Mutating a nanobody against a DUF4377 domain-containing protein

The target, a DUF4377 domain-containing protein from Pseudomonadota: MSYRLTLLALGAALLAGCASPTAPARQGPAPAMEQLQGEWKQTGAGDKGILLRIDQQRLFAKAGCNGMFGPAAIDGGKLRAERLASTLMMCPPEAMQRDAKLSRQLEAGMDVSLDGERLKLSDGKDALIFERQPQGEIKFIYVAAERKACTGVAPMQCLQVRADKSKPWELHYGEIEGFQPEPGVAYRLRIKEVKVDNPPADASSIRWILDLVVEQEVVKKP

The starting nanobody binder, numbered sequentially like the target: QVQLVESGGGLVQPGGSLRLSCAASGFISLIVAIGWYRQAPGKQRELVARFSSGRTKTYADSVKGRFTISGDNAKNTVYLQMNSLKPEDTAVYYCNAEVLASPWGFEPSSYWGQGTQVTVSS

Structure prediction before any mutation:
């Protein structure tokens, strides 16, 4: 239960004469919106985890099917979204229900705490634990319809990539995280390029993480 | 990131009906609003009917009670049923979608279809 390590066993306390009969867990001040800036992914839920992004006074969230977004602020130690707009996909009821629940929770306001790179949102029934996603440079690349034989540690099949259509294809000796290309389909991708600190000697110093498939085109005909 | 293809326009008599279709393809999972606009000769493009967040429908006052927007999720298609057509409804009808740039996203961009002509001749 990693989030309980973020609660304040040793945190600074505001002591102004609060004689509560409950045993106090002392807490530091609630975080400000500026401390929450960035992208967050719910821990322990794999690919189905909640995605959360804070950008200035705006919030994006996705729990199942549709993304939701709108103005947000911290008020009285609660992160609260104002009237969230959403995308318009129709999905199985369970996914739609997860979206609706999260929307209600965020609009009602959730207690917020931050411990390093871990963010906790709580409404007294649920505790949502997030880890900050790495920052990186947004780039656009083209991916060819076919891999090409190449030699890394051993013979392999490399993605062929280029920065723009005027450039020659280059071999990419890894995968793009979150990207599952179909044979015969060419792509234009928006990716996040993340530097790897102290990479192993035979590994890339760069991670490419799929942000959005911008375009795709079937180039192979039956 | 989305392609929109309209169909169903044509020539009708006043009081007649038409059903316009807008088939959407591409990254339709990022659509936050989709609907219909029209532009008559010499006039500015105006909203006719639109789906938005929560699948809320919005209609221009001039078409309320006569036009109905609907969708078919299986075909990724939005329809405009136009009943009790008037000569004033003559225009090019455009499908429009507002689409997020990213699954993490804010700031939608507009995408437009090519338009379909609707002519109501008196």
């Amino acid at each position: 239960m990693s989030y309980r390590l973020t609660l304040l066993a040793l945190g600074a306390a505001l002591l102004a004469g609060c004689a509560s009969p409950t045993a106090p867990a002392r807490q530091g001040p609630a975080p400000a919106m500026e401390q929450l800036q960035g992208e967050w992914k719910q821990t322990g839920a794999g690919d189905k985890g909640i995605l959360l992004r804070i950008d200035q006074q705006r919030l994006f969230a996705k729990a199942g099917c549709n993304g939701m977004f709108g103005p947000a602020a911290i008020d009285g130690g609660k992160l609260r979204a104002e009237r969230l707009a959403s995308t318009l996909m129709m999905c199985p009821p369970e996914a739609m229900q997860r979206d609706a629940k999260l929307s209600r929770q965020l609009e009602a306001g959730m207690d917020v705490s931050l411990d390093g790179e871990r963010l906790k949102l709580s409404d007294g029934k649920d505790a949502l634990i997030f880890e900050r996603q790495p920052q990186g440079e947004i780039k656009f690349i083209y991916v060819a319809a076919e891999r090409k034989a190449c030699t890394g540690v051993a013979p392999m099949q490399c993605l062929q990539v280029r920065a723009d259509k005027s450039k020659p294809w280059e071999l990419h000796y890894g995968e793009i995280e979150g990207f599952q290309p179909e044979p015969g389909v060419a792509y234009r991708l928006r990716i996040k390029e993340v530097k790897v600190d102290n990479p192993p000697a035979d590994a890339s110093s760069i991670r490419w993480i799929l942000d959005l498939v911008v375009e795709q085109e079937v180039v192979k005909k039956p | 990131q989305v392609q929109l293809v309209e169909s169903g326009g044509g020539l009708v008599q006043p009081g007649g009906s038409l059903r316009l279709s807008c088939a959407a393809s591409g990254f339709i999972s990022l659509i936050v609003a989709i609907g219909w606009y029209r532009q008559a000769p010499g006039k500015q493009r105006e909203l006719v009917a639109r789906f938005s967040s929560g699948r809320t429908k919005t209609y221009a006052d001039s078409v309320k009670g006569r036009f109905t927007i609907s969708g078919d999720n299986a075909k990724n298609t939005v329809y405009l049923q136009m009943n009790s057509l008037k000569p004033e409804d003559t225009a090019v009808y455009y499908c429009n979608a507002e689409v997020l740039a990213s699954p993490w996203g804010f700031e939608p961009s507009s995408y437009w279809g090519q338009g379909t002509q609707v002519t109501v001749s008196s």

Every structure and binding outcome here was computed, and none was measured.

The first step paired p.Ile31Met in the binder's CDR1 with p.Ser53Arg in CDR2. Ile31 had shared a backbone hydrogen bond with target Leu88, while Ser53 lay against target Ala85 and hydrogen-bonded to the Ser86 backbone. The predicted effect was strongly negative. No reliable pose emerged, though a long arginine may have crowded that target loop.

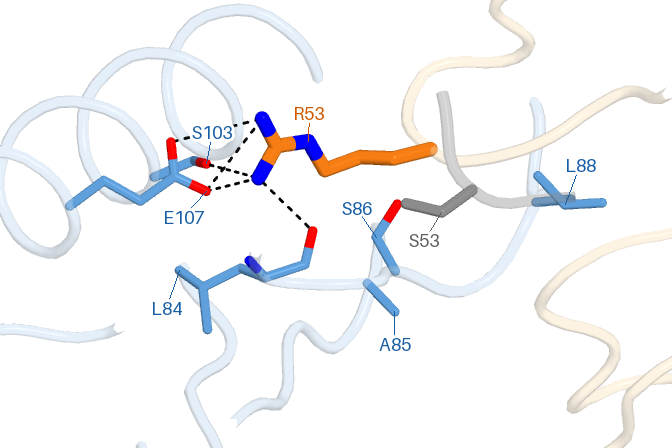
The p.Ser53Arg site near target Ala85, Ser86 and Leu88, with the old side chain gray, the new one orange and target residues blue. Only one of the repeated predictions is pictured each time, with dashes for its possible hydrogen bonds; the text follows the consensus of the predictions, so the two can differ.

Next, p.Gly54Arg and p.Ser102Arg replaced residues that only grazed target Ser86 and Arg190, respectively. The pair had a positive predicted effect and became the best design so far. Arg54 formed a salt bridge with Glu107 in a target helix. That may have outweighed placing Arg102 near the like-charged target Arg53 and losing hydrogen bonds from binder Ser53 and Arg55.

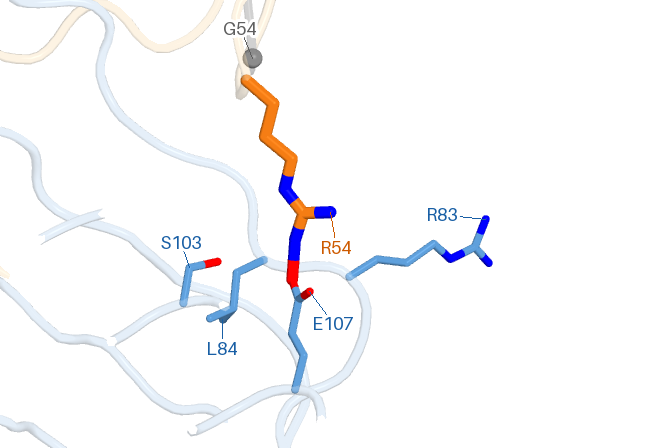
The p.Gly54Arg site with target Arg83, Leu84 and Glu107.

With p.Ser53Asn and p.Arg102Lys, the binder gave up a serine resting on target Ala85 and Ser86 and the arginine near target Arg53. The predicted effect was heavily negative. Lys102 met target Arg190, but Asn53 made only glancing contact, and binder Trp104 lost its backbone hydrogen bond to target Arg53. Position 53 may need to stay small.

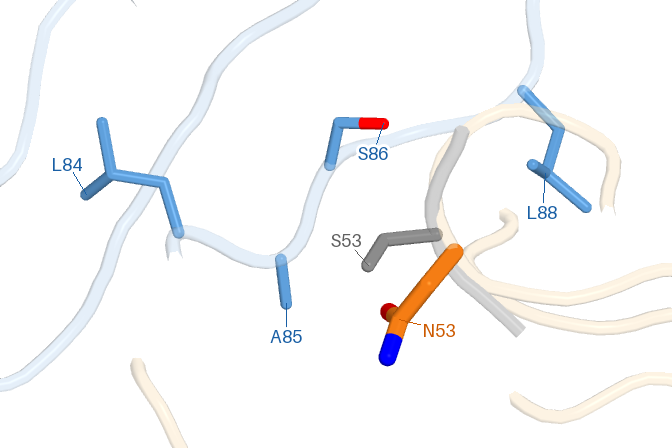
The p.Ser53Asn site beside target Ala85, Ser86 and Leu88.

The CDR3 mutations p.Ala101Thr and p.Ser110Asp altered two residues with no steady hold on the target. Their predicted effect was positive, and both were carried forward. The Thr101 backbone hydrogen-bonded to target Arg190, while Asp110 stayed out of contact. Threonine may have favored a useful loop shape, although neither mutation was tried alone.

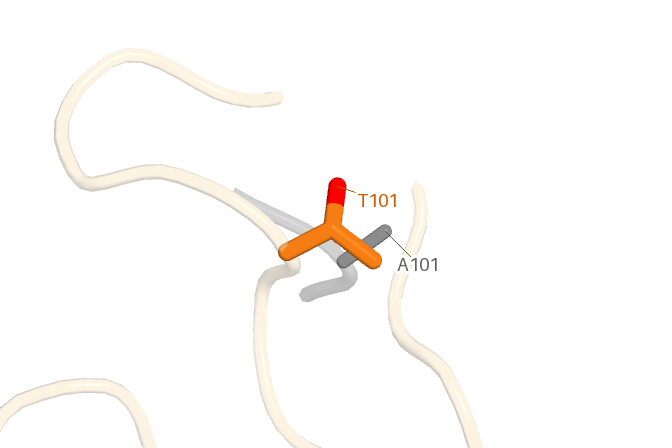
The p.Ala101Thr site, with no target residue close enough to draw.

Then came p.Trp104Ser and p.Glu107Asp. The binder's Trp104 had nestled against target Glu39, Leu51, Leu52, Arg53 and Phe60, and its Glu107 had formed a salt bridge with target Arg58. The prediction was negative. Asp107 kept the bridge, but Ser104 merely brushed target Arg53 and Arg58, so losing the broad aromatic ring was the likelier cost.

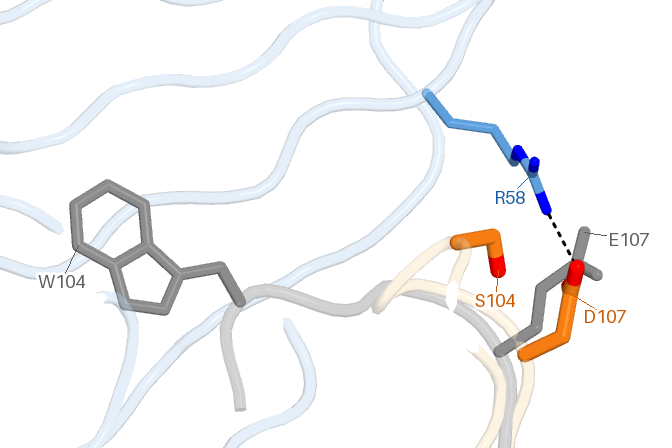
The p.Trp104Ser and p.Glu107Asp sites with target Arg58, the old binder laid onto the new pose.

Another step combined p.Trp104Ser with p.Ser29Asp, at a CDR1 serine touching target Met89. The predicted effect was sharply negative. Asp29 gained a salt bridge to target Arg190, and Ser104 kept the backbone hydrogen bond to target Arg53 and a contact with Phe60. Those bonds apparently could not replace the surface that tryptophan had covered.

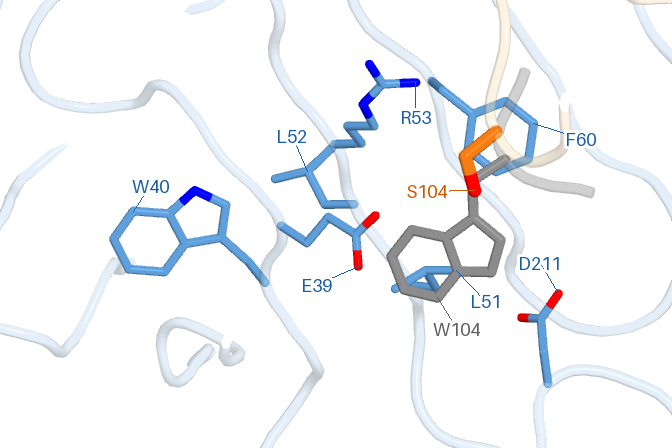
The p.Trp104Ser site among target Glu39, Leu51, Leu52, Arg53 and Phe60.

The mutations p.Arg54Lys and p.Leu100Phe followed. Besides bridging to target Glu107, Arg54 had lain along the like-charged Arg83 and hydrogen-bonded to the Leu84 backbone. Leu100 had rested on target Phe69. This pair was predicted to have a large negative effect, with no dependable pose. Lysine offers fewer hydrogen bonds than arginine and phenylalanine is bulkier than leucine, so either could have been responsible.

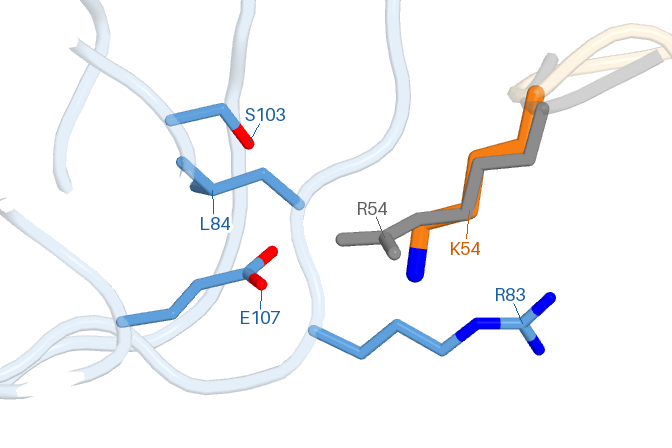
The p.Arg54Lys variant laid onto the earlier design's pose, near target Arg83, Leu84 and Glu107.

Together, p.Arg54Gly and p.Glu107Ile removed the binder side chains that bridged to target Glu107 and Arg58. The predicted effect was strongly negative. Gly54 only skimmed target Ser86 and Ile107 found no steady partner, which suggests that at least one of those polar anchors mattered.

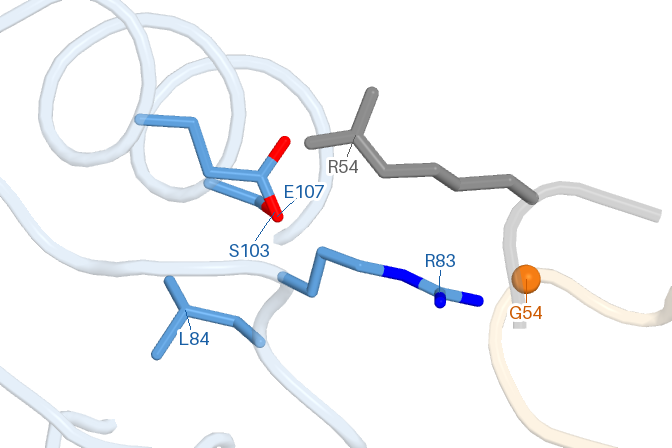
The p.Arg54Gly site with target Arg83, Leu84 and Glu107.

One step combined p.Ser29Asp, p.Lys57Glu, p.Glu107Asp and p.Pro108Thr. In the binder, Ser29 had touched target Met89 and Glu107 had paired with target Arg58, while Lys57 and Pro108 had no stable contacts. The predicted effect was positive, making this the best design so far. Asp29 stayed against Met89 and added a salt bridge to target Arg190, Asp107 preserved the Arg58 bridge, and the other two remained unengaged. The added bridge is a plausible reason, though the group shares the credit. Both aspartates had appeared earlier with p.Trp104Ser, further implicating the missing tryptophan in those setbacks.

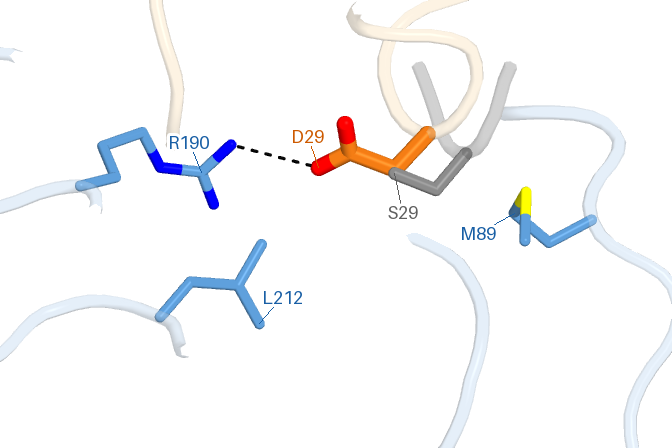
The p.Ser29Asp site with target Met89, Arg190 and Leu212.

Next, p.Asp29Val replaced that aspartate, and p.Pro103Gly replaced a CDR3 proline sitting against target Ile138 and Arg190. The prediction was steeply negative, and the pose shifted. Val29 touched target Met89 and Val214 but could form no salt bridge, and binder Arg102 lost one it had developed with target Glu39. Gly103 made a backbone hydrogen bond to target Arg190, yet its flexibility may have loosened the loop.

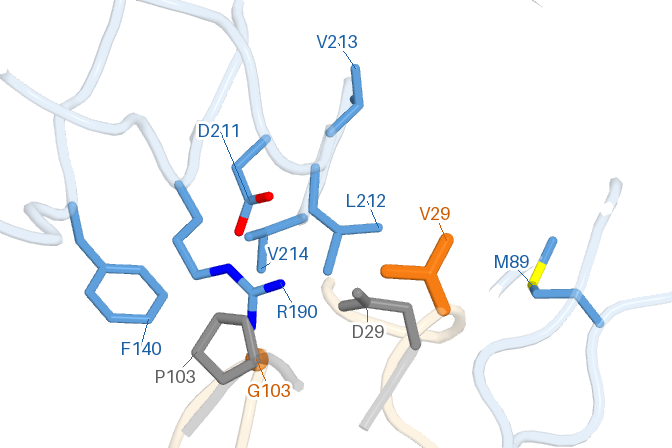
The p.Asp29Val and p.Pro103Gly sites near target Met89, Arg190 and Val214.

The pair p.Ile28Thr and p.Gly105Ala changed lightly engaged residues, Ile28 at target Met89 and Gly105 at target Arg53, Phe60 and Phe69. The predicted effect was negative. Thr28 lost its contact, Ala105 kept the same faint ones, and the bridge from binder Arg102 to target Glu39 disappeared. Even an added methyl group may have disturbed CDR3.

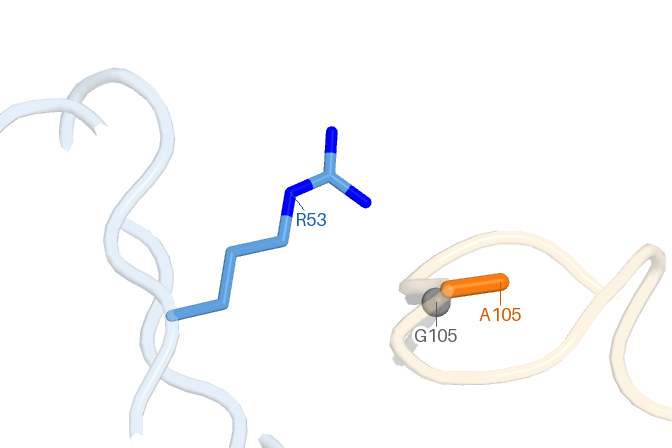
The p.Gly105Ala site beside target Arg53.

With p.Phe27Arg and p.Arg54Tyr, the binder exchanged a ring lying on target Phe140 and Val214 and the arginine reaching target Arg83, Leu84 and Glu107. The predicted effect was about neutral, and neither was kept. Arg27 had no steady partner. Tyr54 retained the hydrogen bond to the target Leu84 backbone and leaned on Ser86, while binder Ser53 and Arg55 regained their hydrogen bonds. These may have offset the lost salt bridge and ring contacts.

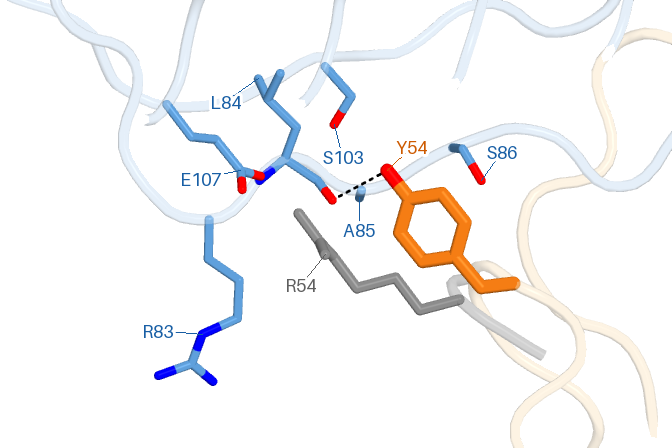
The p.Arg54Tyr site with target Arg83, Leu84, Ser86 and Glu107.

In CDR1, p.Ile31Trp and p.Ile34Val altered two neighbors of target Leu88, the first bonded backbone to backbone and the second scarcely in contact. The predicted effect was negligible, so the best design so far stood. Trp31 kept the bond, probably because it needs no particular side chain. Val34 settled against Leu88, while binder Val32 lost target Ser86 and Thr87.

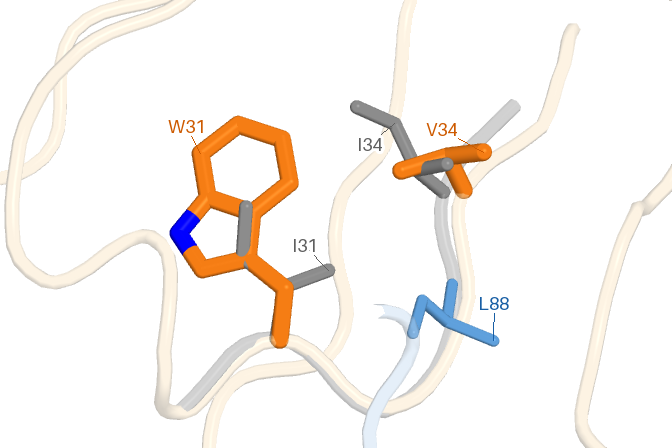
The p.Ile31Trp and p.Ile34Val sites around target Leu88.

Then p.Phe27Met, p.Ile28Val, p.Arg54Gly and p.Leu100Lys arrived together. On the target, Phe27 had covered Phe140 and Val214, Ile28 had grazed Met89, Arg54 had reached Arg83, Leu84 and Glu107, and Leu100 had met Phe69. The predicted effect was severely negative. Met27 held only Phe140, Val28 lost contact, Gly54 gave up all three partners, and Lys100 brought a charge to Phe69. Binder Ser53 and Arg55 again recovered their hydrogen bonds, so those alone seemed insufficient.

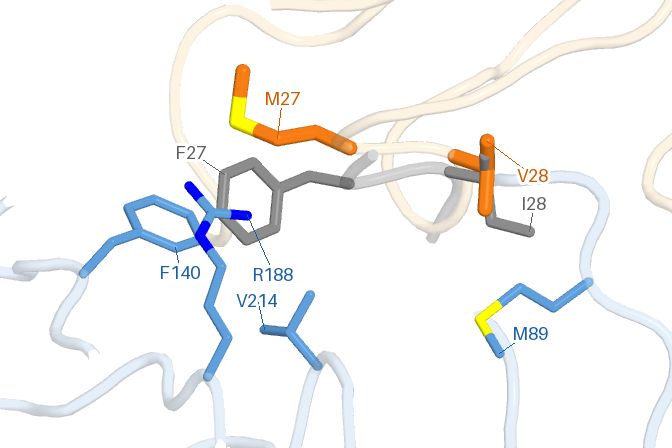
The p.Phe27Met and p.Ile28Val sites with target Met89, Phe140 and Val214.

A different group comprised p.Phe27Pro, p.Ile28Ser, p.Asp29Thr and p.Leu100Tyr. The old residues had contacted target Phe140, Val214, Met89, Arg190 and Phe69. The prediction was strongly negative, with no trustworthy pose to explain it. CDR1 had lost hydrophobic bulk and a charge, and this was another setback involving an aromatic ring at position 100.

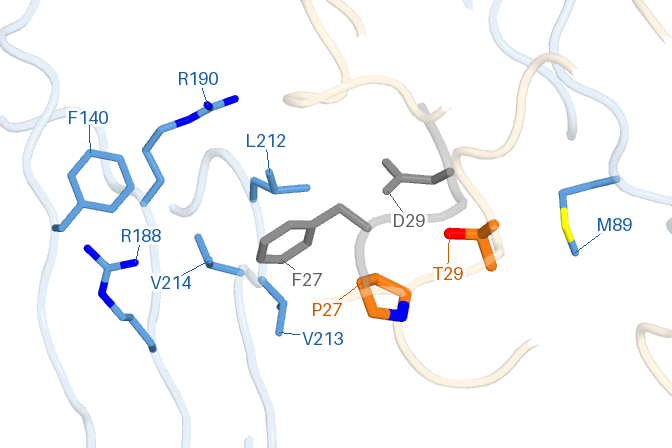
The p.Asp29Thr and p.Phe27Pro sites near target Met89, Phe140, Arg190 and Val214.

The mutations p.Ile31Val and p.Gly105Tyr changed the residue backbone-bonded to target Leu88 and the glycine skimming target Arg53, Phe60 and Phe69. Their predicted effect was strongly negative. Val31 kept its bond. Tyr105 pressed against and hydrogen-bonded to target Arg53, but binder Phe106 lost that residue and Arg102 lost target Glu39. The new ring probably displaced its neighbors.

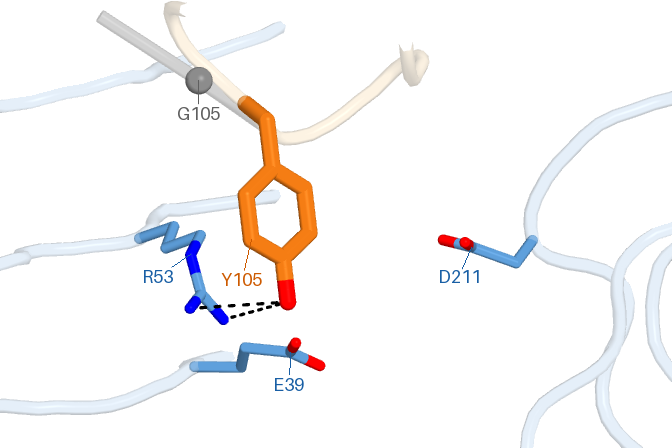
The p.Gly105Tyr site with target Glu39, Arg53 and Asp211.

The best design overall was predicted to bind far better than the start, with a confidently modelled interface. It carried p.Ser29Asp, p.Gly54Arg, p.Lys57Glu, p.Ala101Thr, p.Ser102Arg, p.Glu107Asp, p.Pro108Thr and p.Ser110Asp.

Its sequence: QVQLVESGGGLVQPGGSLRLSCAASGFIDLIVAIGWYRQAPGKQRELVARFSSRRTETYADSVKGRFTISGDNAKNTVYLQMNSLKPEDTAVYYCNAEVLTRPWGFDTSDYWGQGTQVTVSS

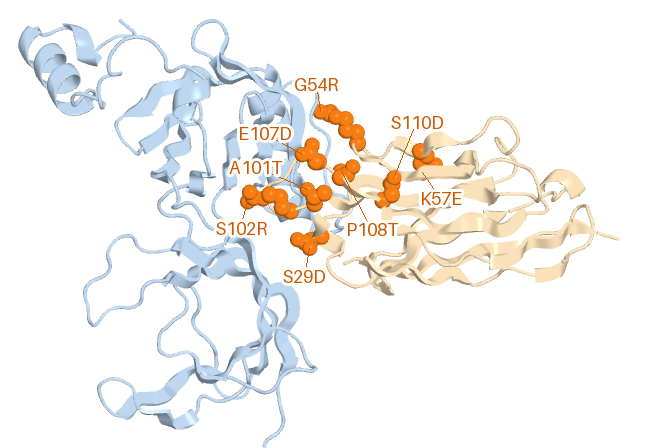
The final complex, with the target pale blue, the binder pale orange and side chains that differ from the start as orange spheres.

For this target, the predictions favor a binder with large aromatics, Trp104 and Phe106, on the target strands around Leu51, Arg53 and Phe60. They also favor keeping binder Pro103 against target Ile138 and Arg190, and Leu100 against target Phe69. Around these contacts, the favored binder offers acids at 29 and 107 to target Arg190 and Arg58, and Arg102 to target Glu39. Its position 54 suits a large side chain that hydrogen-bonds to the target Leu84 backbone, either arginine or perhaps tyrosine. Position 31 binds target Leu88 through its backbone and tolerated tryptophan.

Because mutations always came in groups, these preferences remain inferences. The predictions argue against shrinking binder Trp104, enlarging Ser53 or Gly105, returning position 54 to glycine, putting a ring at 100, or removing the acids that face the target's arginines.